# Nanobody edits against an anti-sigma factor antagonist

Target, anti-sigma factor antagonist: MPRDATGTGDTGRDPGPRLTAGVRWRGGTAVVTVTGELDRDTEVLLHTVLTGVLERRPERVVVDCARLTFCDSTGLNLLLATRLEATGAGSRLELAALRPPVDRVFDVTGVVKLFTVHAELPAELAEGESP

Starting nanobody (numbered sequentially): ELQLVESGGGLVQAGGSLTVSCAASGFTISRSIVGWSRQAPGKERELVAAITPIGTTHYADTVKGRFTISRDNAKNTLYLQMNSLKPEDTAMYYCAKLEFVDDQILMYWGQGTQVTVSG

Here is the predicted structure of the unmutated complex.
Amino acid sequence: MPRDATGTGDTGRDPGPRLTAGVRWRGGTAVVTVTGELDRDTEVLLHTVLTGVLERRPERVVVDCARLTFCDSTGLNLLLATRLEATGAGSRLELAALRPPVDRVFDVTGVVKLFTVHAELPAELAEGESP
Amino acid sequence: ELQLVESGGGLVQAGGSLTVSCAASGFTISRSIVGWSRQAPGKERELVAAITPIGTTHYADTVKGRFTISRDNAKNTLYLQMNSLKPEDTAMYYCAKLEFVDDQILMYWGQGTQVTVSG
């Protein structure tokens, strides 16, 4: 039997979580890229990621939503709670690249008005580029 | 080499309590985002509790108020205290380490420890 009993995040062999996130830094900004579905079953993972990022005391956190395909009321509440957490940490939480149908959820609930929302991820924050 | 070894699972009556443990090696629990996932038969793996390096905790709604995550940094060990257990808590419980890459979270977990709650 193999000595390594630990599991891995091998997405090719594991059905994998319905939500994944990546984190990268550009100066004082943390960019959190979210892929998949944000709901009751996935919110703990994203909330924990965002809290962990905020503990590093960024000037701001930008959530890149280009690959966010679903968000329900649990997901909205998580983002609202994180916005308050960011303010308390001397940071701010911003959103980028909301896509249909998720952008409609934010619009009809009025939640979009509570965030700075970028239509696209700002170019200075894009992957592989540094000023 | 990263290792996560879960223990402490077993059979318990509904309403009872159980603590599962995770001994970690190859990384420092206090500097990592770590947690507990569970997988019931026929269900997807679910992260039910997590703790950040500063000690901030998050819980799934289904376990809030009943489960408590904690760690002993000197022993590099993670715990999950489970109270008021229900049959729907029956699952394989995995200690998890979260590691971030650009557009993905990698989760590492051990072999798991079975928790079975009978009515």

The structures and binding effects described here may be plausible, but all are computed and none is measured.

## 1. Candidate with P53->L and D102->I

The edits are P53->L in CDR2 and D102->I in CDR3, where the original residues only graze target E55 and V23, respectively. Predicted affinity falls sharply, and the starting design remains the template. No reliable complex emerges, which such faint contacts do not explain, although the rigid proline may help shape CDR2.

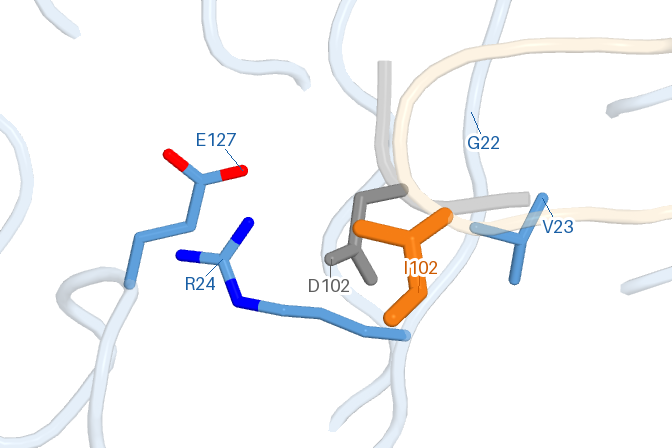
D102->I near target V23, R24 and E127, with the old side chain gray, the new one orange and target residues blue. Each close-up shows one of several predicted models, with close polar atoms joined by dashes; the description keeps to bonds found in a majority of the models.

## 2. Candidate with Q104->R, I105->V and M107->L

All three edits lie in CDR3. Binder Q104 brushes target A21 and G22, and M107 brushes target L45. Binder I105 rests against target A21 and V49 and forms a backbone-to-backbone hydrogen bond with A21. The modelled interface improves greatly, and this candidate becomes the template.

In a shifted pose, V105 keeps those contacts and adds target G22, L107 meets target A5, and R104 stays peripheral. Binder D103 gains a backbone-to-backbone hydrogen bond with target V23, F100 reaches target G52, and framework R45 bonds to the backbone of target G7. Valine is compact and suits extended backbones, so it may help CDR3 pair with the target strand, but no edit can be credited alone.

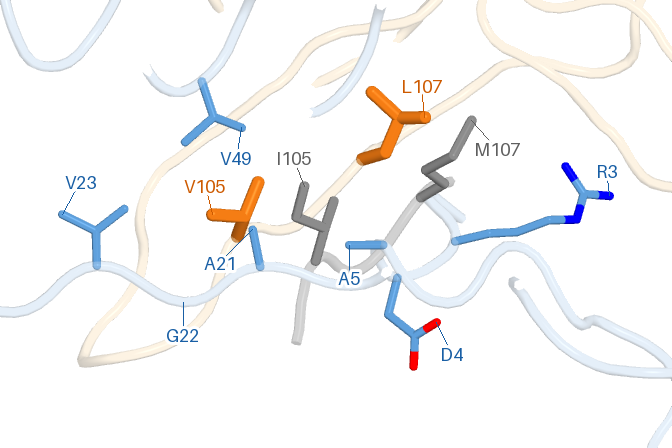
I105->V and M107->L beside target A5, A21, G22, V23 and V49.

## 3. Candidate with V105->Y and L107->H

In CDR3, V105 pairs with target A21 and contacts G22 and V49, while binder L107 leans on target A5. By the model, the candidate is far less likely to bind, so the template stands. Its placement is uncertain; tyrosine may be too large for the space between the target's strand and helix.

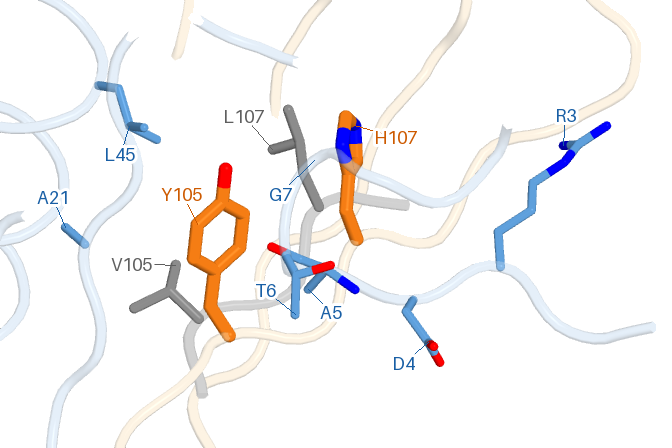
V105->Y and L107->H with target A5, A21 and L45.

## 4. Candidate with I33->A, T56->R and L98->R

I33 in CDR1 lightly touches target T48 and G52, T56 in CDR2 contacts target T51, and L98 in CDR3 contacts target L45. The edits are expected to reduce affinity greatly and are dropped. The model finds no convincing pose, possibly because arginine at 98 brings a charge onto a nonpolar helix surface.

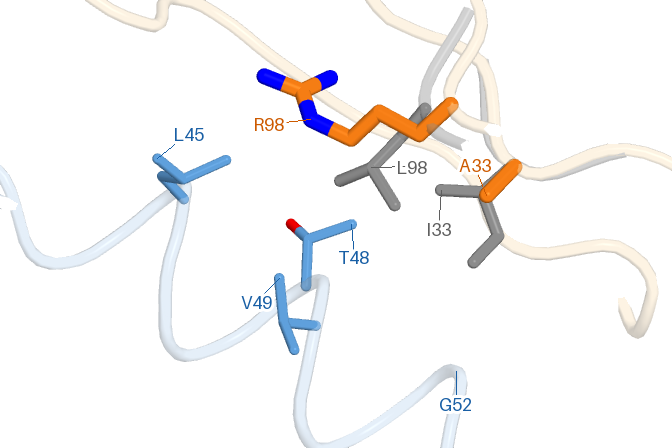
L98->R and I33->A, overlaid on the template's pose, with target L45, T48, V49 and G52.

## 5. Candidate with A50->H, D103->M and L107->Y

A50 in CDR2 sits against target T48. In CDR3, D103 pairs with the backbone of target V23, and L107 contacts target A5. This is a much poorer predicted binder, and the template is kept. No dependable pose results. Methionine could still make the backbone bond, so crowding at 50 or 107 seems the likelier cause.

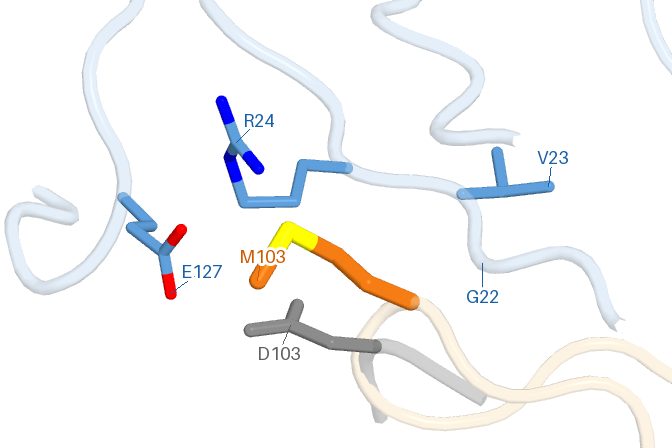
D103->M, overlaid on the template's pose, near target G22, V23 and R24.

## 6. Candidate with I54->Y, L107->Y and Y108->F

I54 in CDR2 lies against target E55, while CDR3 residues L107 and Y108 meet target A5 and P2. Predicted affinity drops steeply, and none of the edits is retained. The binding mode is unresolved. L107->Y recurs from candidate 5, hinting that a ring fits poorly there, though other edits accompany it both times.

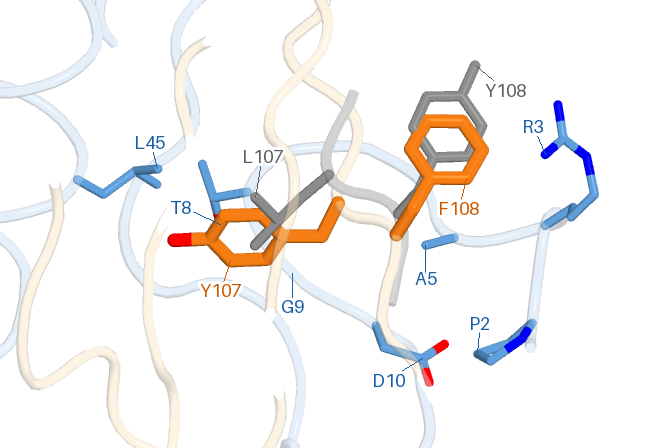
L107->Y and Y108->F among target P2, R3, A5 and L45.

## 7. Candidate with R104->P and L106->I

In CDR3, R104 skims target D4, A21 and G22, and L106 rests on target D4 and A5. The modelled interface deteriorates severely, leaving the template unchanged. The nanobody cannot be placed reliably. Proline restricts the backbone and isoleucine branches close to it, so either could distort the segment that pairs with the target strand.

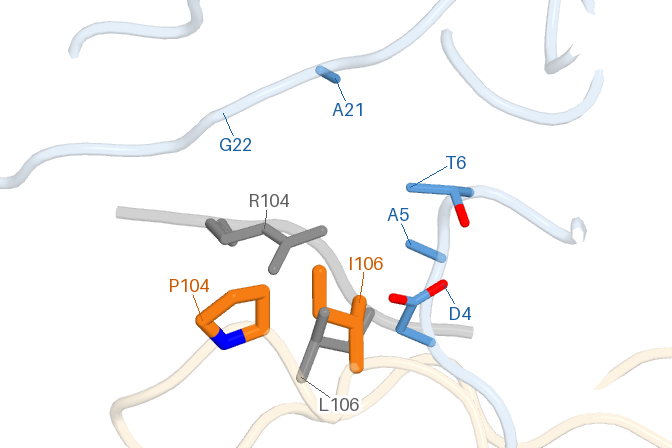
R104->P and L106->I, overlaid on the template's pose, with target D4, A5, A21 and G22.

## 8. Candidate with T52->R, T56->N and H58->T

These CDR2 residues face the target helix. Binder T52 contacts target T51 and hydrogen-bonds to target E55, and binder T56 also touches T51. Binder H58 lies on target H47 and T48 and bonds to T51. Binding becomes far less likely by the model, and the edits are discarded. No clear pose remains; arginine may be too long, and threonine at 58 too short, to reproduce those hydrogen bonds.

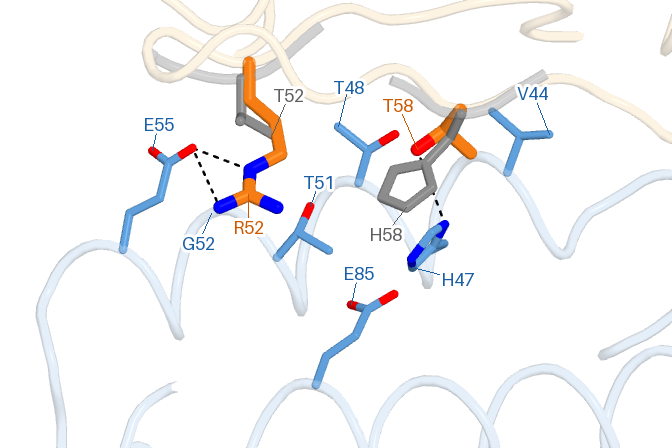
H58->T and T52->R facing target H47, T48, T51 and E55.

## 9. Candidate with D103->E and L107->K

In CDR3, D103 bonds to the backbone of target V23, and L107 touches target A5. A large fall in predicted affinity follows, so the template stays. There is no trustworthy complex to inspect. Glutamate preserves the charge at 103, which makes lysine the more suspect edit.

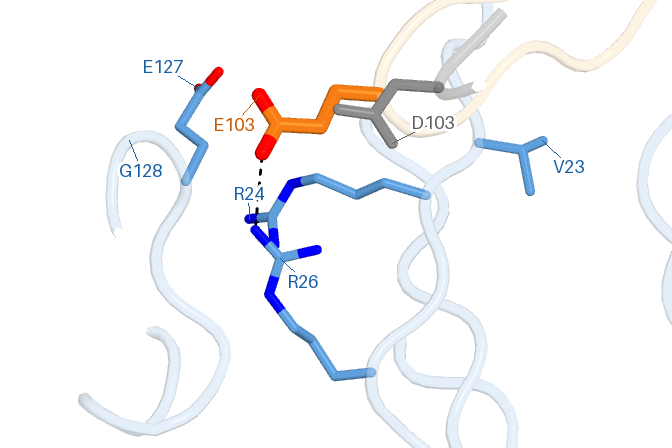
D103->E near target V23, R24, R26 and E127.

## 10. Candidate with I33->Y, P53->R and L107->Q

I33 in CDR1 grazes target T48 and G52, P53 in CDR2 grazes target E55, and L107 in CDR3 contacts target A5. The candidate is a far poorer predicted binder and is set aside. Its pose is undetermined. As in candidate 1, losing proline may loosen CDR2, but added bulk at 33 is also a plausible cause.

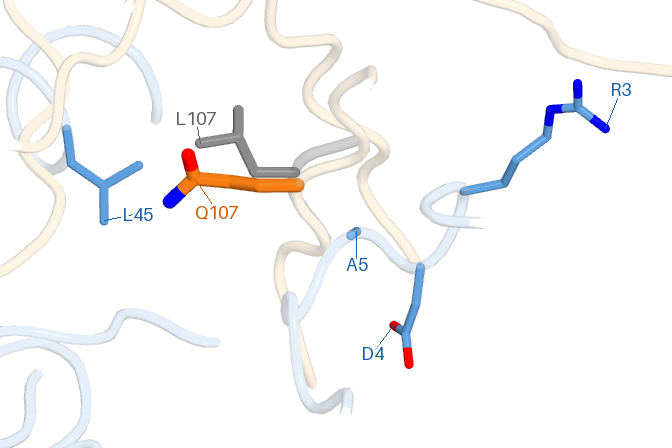
L107->Q with target R3, D4, A5 and L45.

## 11. Candidate with F100->I and D103->E

F100 in CDR3 spans target V23, V49, G52, V53 and R56, and binder D103 pairs with target V23. Predicted affinity falls, and the template is retained.

The pose shifts, and I100 keeps only target V23. Binder E103 preserves the backbone bond and contacts target R24, but approaches the like-charged target E127. Binder R45 loses its bond to target G7. The smaller side chain at 100 probably fails to bridge strand and helix, and repulsion may add to the cost.

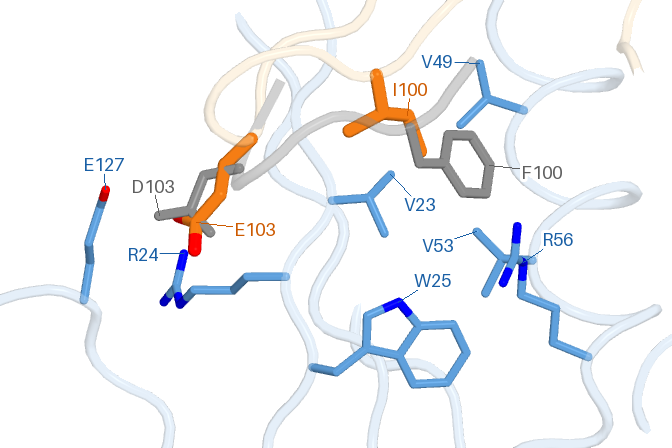
D103->E and F100->I with target V23, R24, V49, V53, R56 and E127.

## 12. Candidate with F100->I and L107->E

In CDR3, F100 links target V23 to the helix around V49 and V53, while L107 rests on target A5. The pair is expected to reduce affinity and is not carried forward.

Again I100 reaches only target V23, and binder R45 loses its bond to target G7. Binder E107 still contacts target A5, so a polar residue there can be compatible with a defined pose. The lost aromatic packing, shared with candidate 11, is the likeliest explanation, though F100->I is not tested alone.

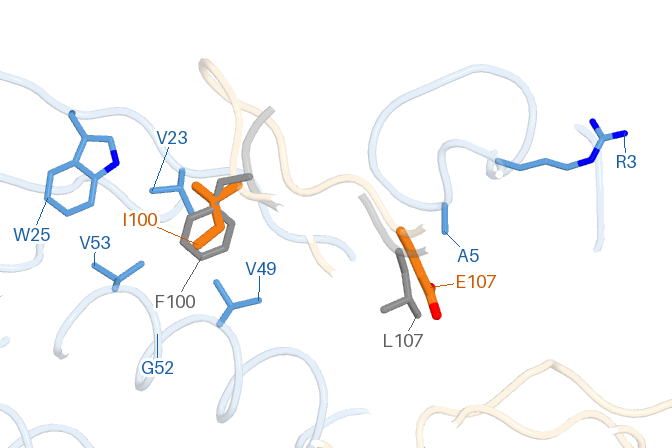
F100->I and L107->E with target A5, V23, V49 and V53.

## 13. Candidate with A50->V and L106->K

A50 in CDR2 abuts target T48, and L106 in CDR3 contacts target D4 and A5. The modelled interface deteriorates greatly, and the template holds. No credible pose is found. Together with candidate 5, this suggests little room at 50, although lysine at 106 may also contribute.

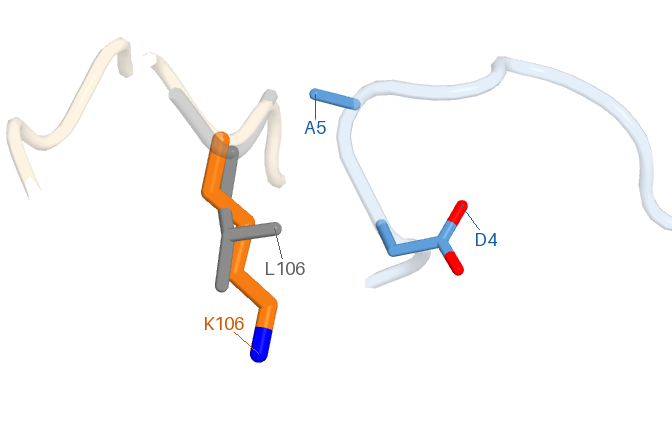
L106->K, overlaid on the template's pose, beside target D4 and A5.

## 14. Candidate with I54->L and Y59->F

In CDR2, I54 contacts target E55, and Y59 only brushes target E43 and V44. Predicted affinity rises, making this candidate the new template.

The pose shifts, and L54 both contacts target E55 and bonds to it through its own backbone, while F59 remains marginal. Framework R45 and W109 lose contact with target G7, and W109 also leaves target R3. Leucine may let the loop settle more comfortably around E55. However, isoleucine makes the same bond in the starting design and candidate 12, and the two edits are not separated.

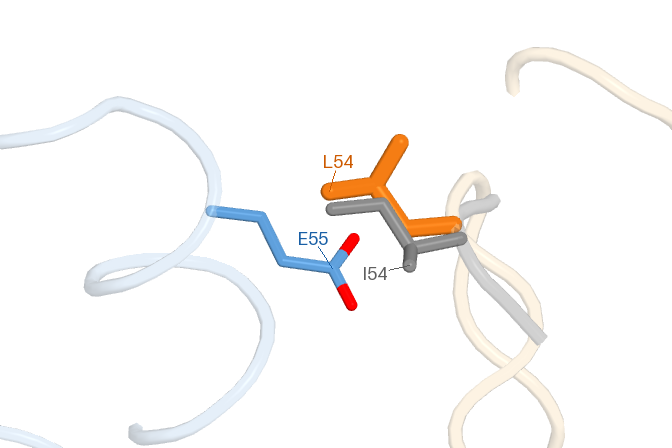
I54->L beside target E55.

## 15. Candidate with T52->Y, H58->Y and L107->N

In CDR2, T52 and H58 hydrogen-bond to target E55 and T51, respectively, while L107 in CDR3 now only skims target L45. By the model, this candidate is much less likely to bind, and the template is unchanged. The complex is poorly defined. As in candidate 8, replacing both 52 and 58 probably disrupts a close polar fit to the helix.

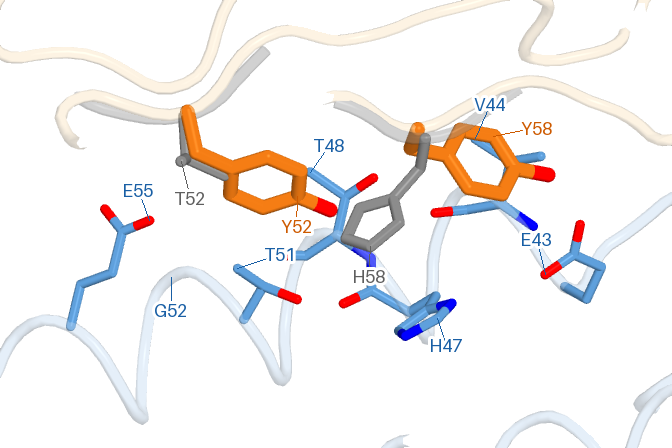
T52->Y and H58->Y, overlaid on the template's pose, with target H47, T48, T51 and E55.

## The resulting design and what the target favors

Candidate 14 is the best overall and a far better predicted binder than the start. It carries I54->L, Y59->F, Q104->R, I105->V and M107->L.

Final nanobody: ELQLVESGGGLVQAGGSLTVSCAASGFTISRSIVGWSRQAPGKERELVAAITPLGTTHFADTVKGRFTISRDNAKNTLYLQMNSLKPEDTAMYYCAKLEFVDDRVLLYWGQGTQVTVSG

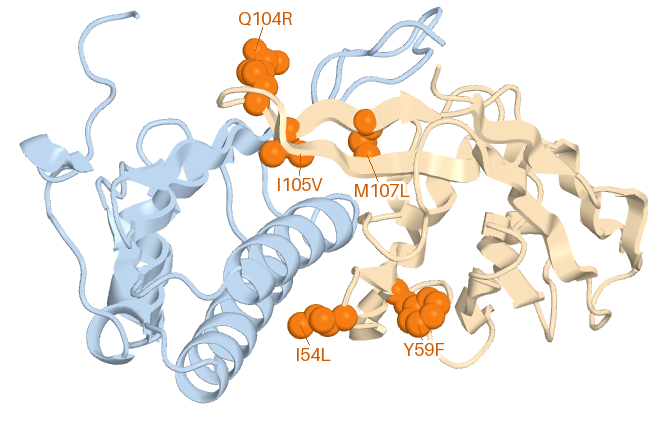
The whole final complex, with the target pale blue, the binder pale orange and side chains that differ from the start as orange spheres.

The predictions favor a binder that grips both the target's strand at A21 to R24 and its neighboring helix. Because all edits come in groups, preferences at single positions remain inferences. In CDR3, the backbones of 103 and 105 pair with target V23 and A21. A compact aliphatic residue suits 105, aromatic F100 bridges strand and helix, and nonpolar L98 covers target V49.

Along the helix, the model favors a small A50, threonines at 52 and 56 and the backbone of 54 bonding to target E55, and H58 bonding to target T51. Framework L47 covers target V44 and L45, and framework E44 forms a salt bridge with target R18. Leucine is the best-supported choice at 107, although its final contact is slight.

The predictions argue against enlarging binder position 50, placing a ring at 105 or 107, shrinking F100, adding charge at 98, replacing T52 and H58 together, removing P53 or introducing proline at 104.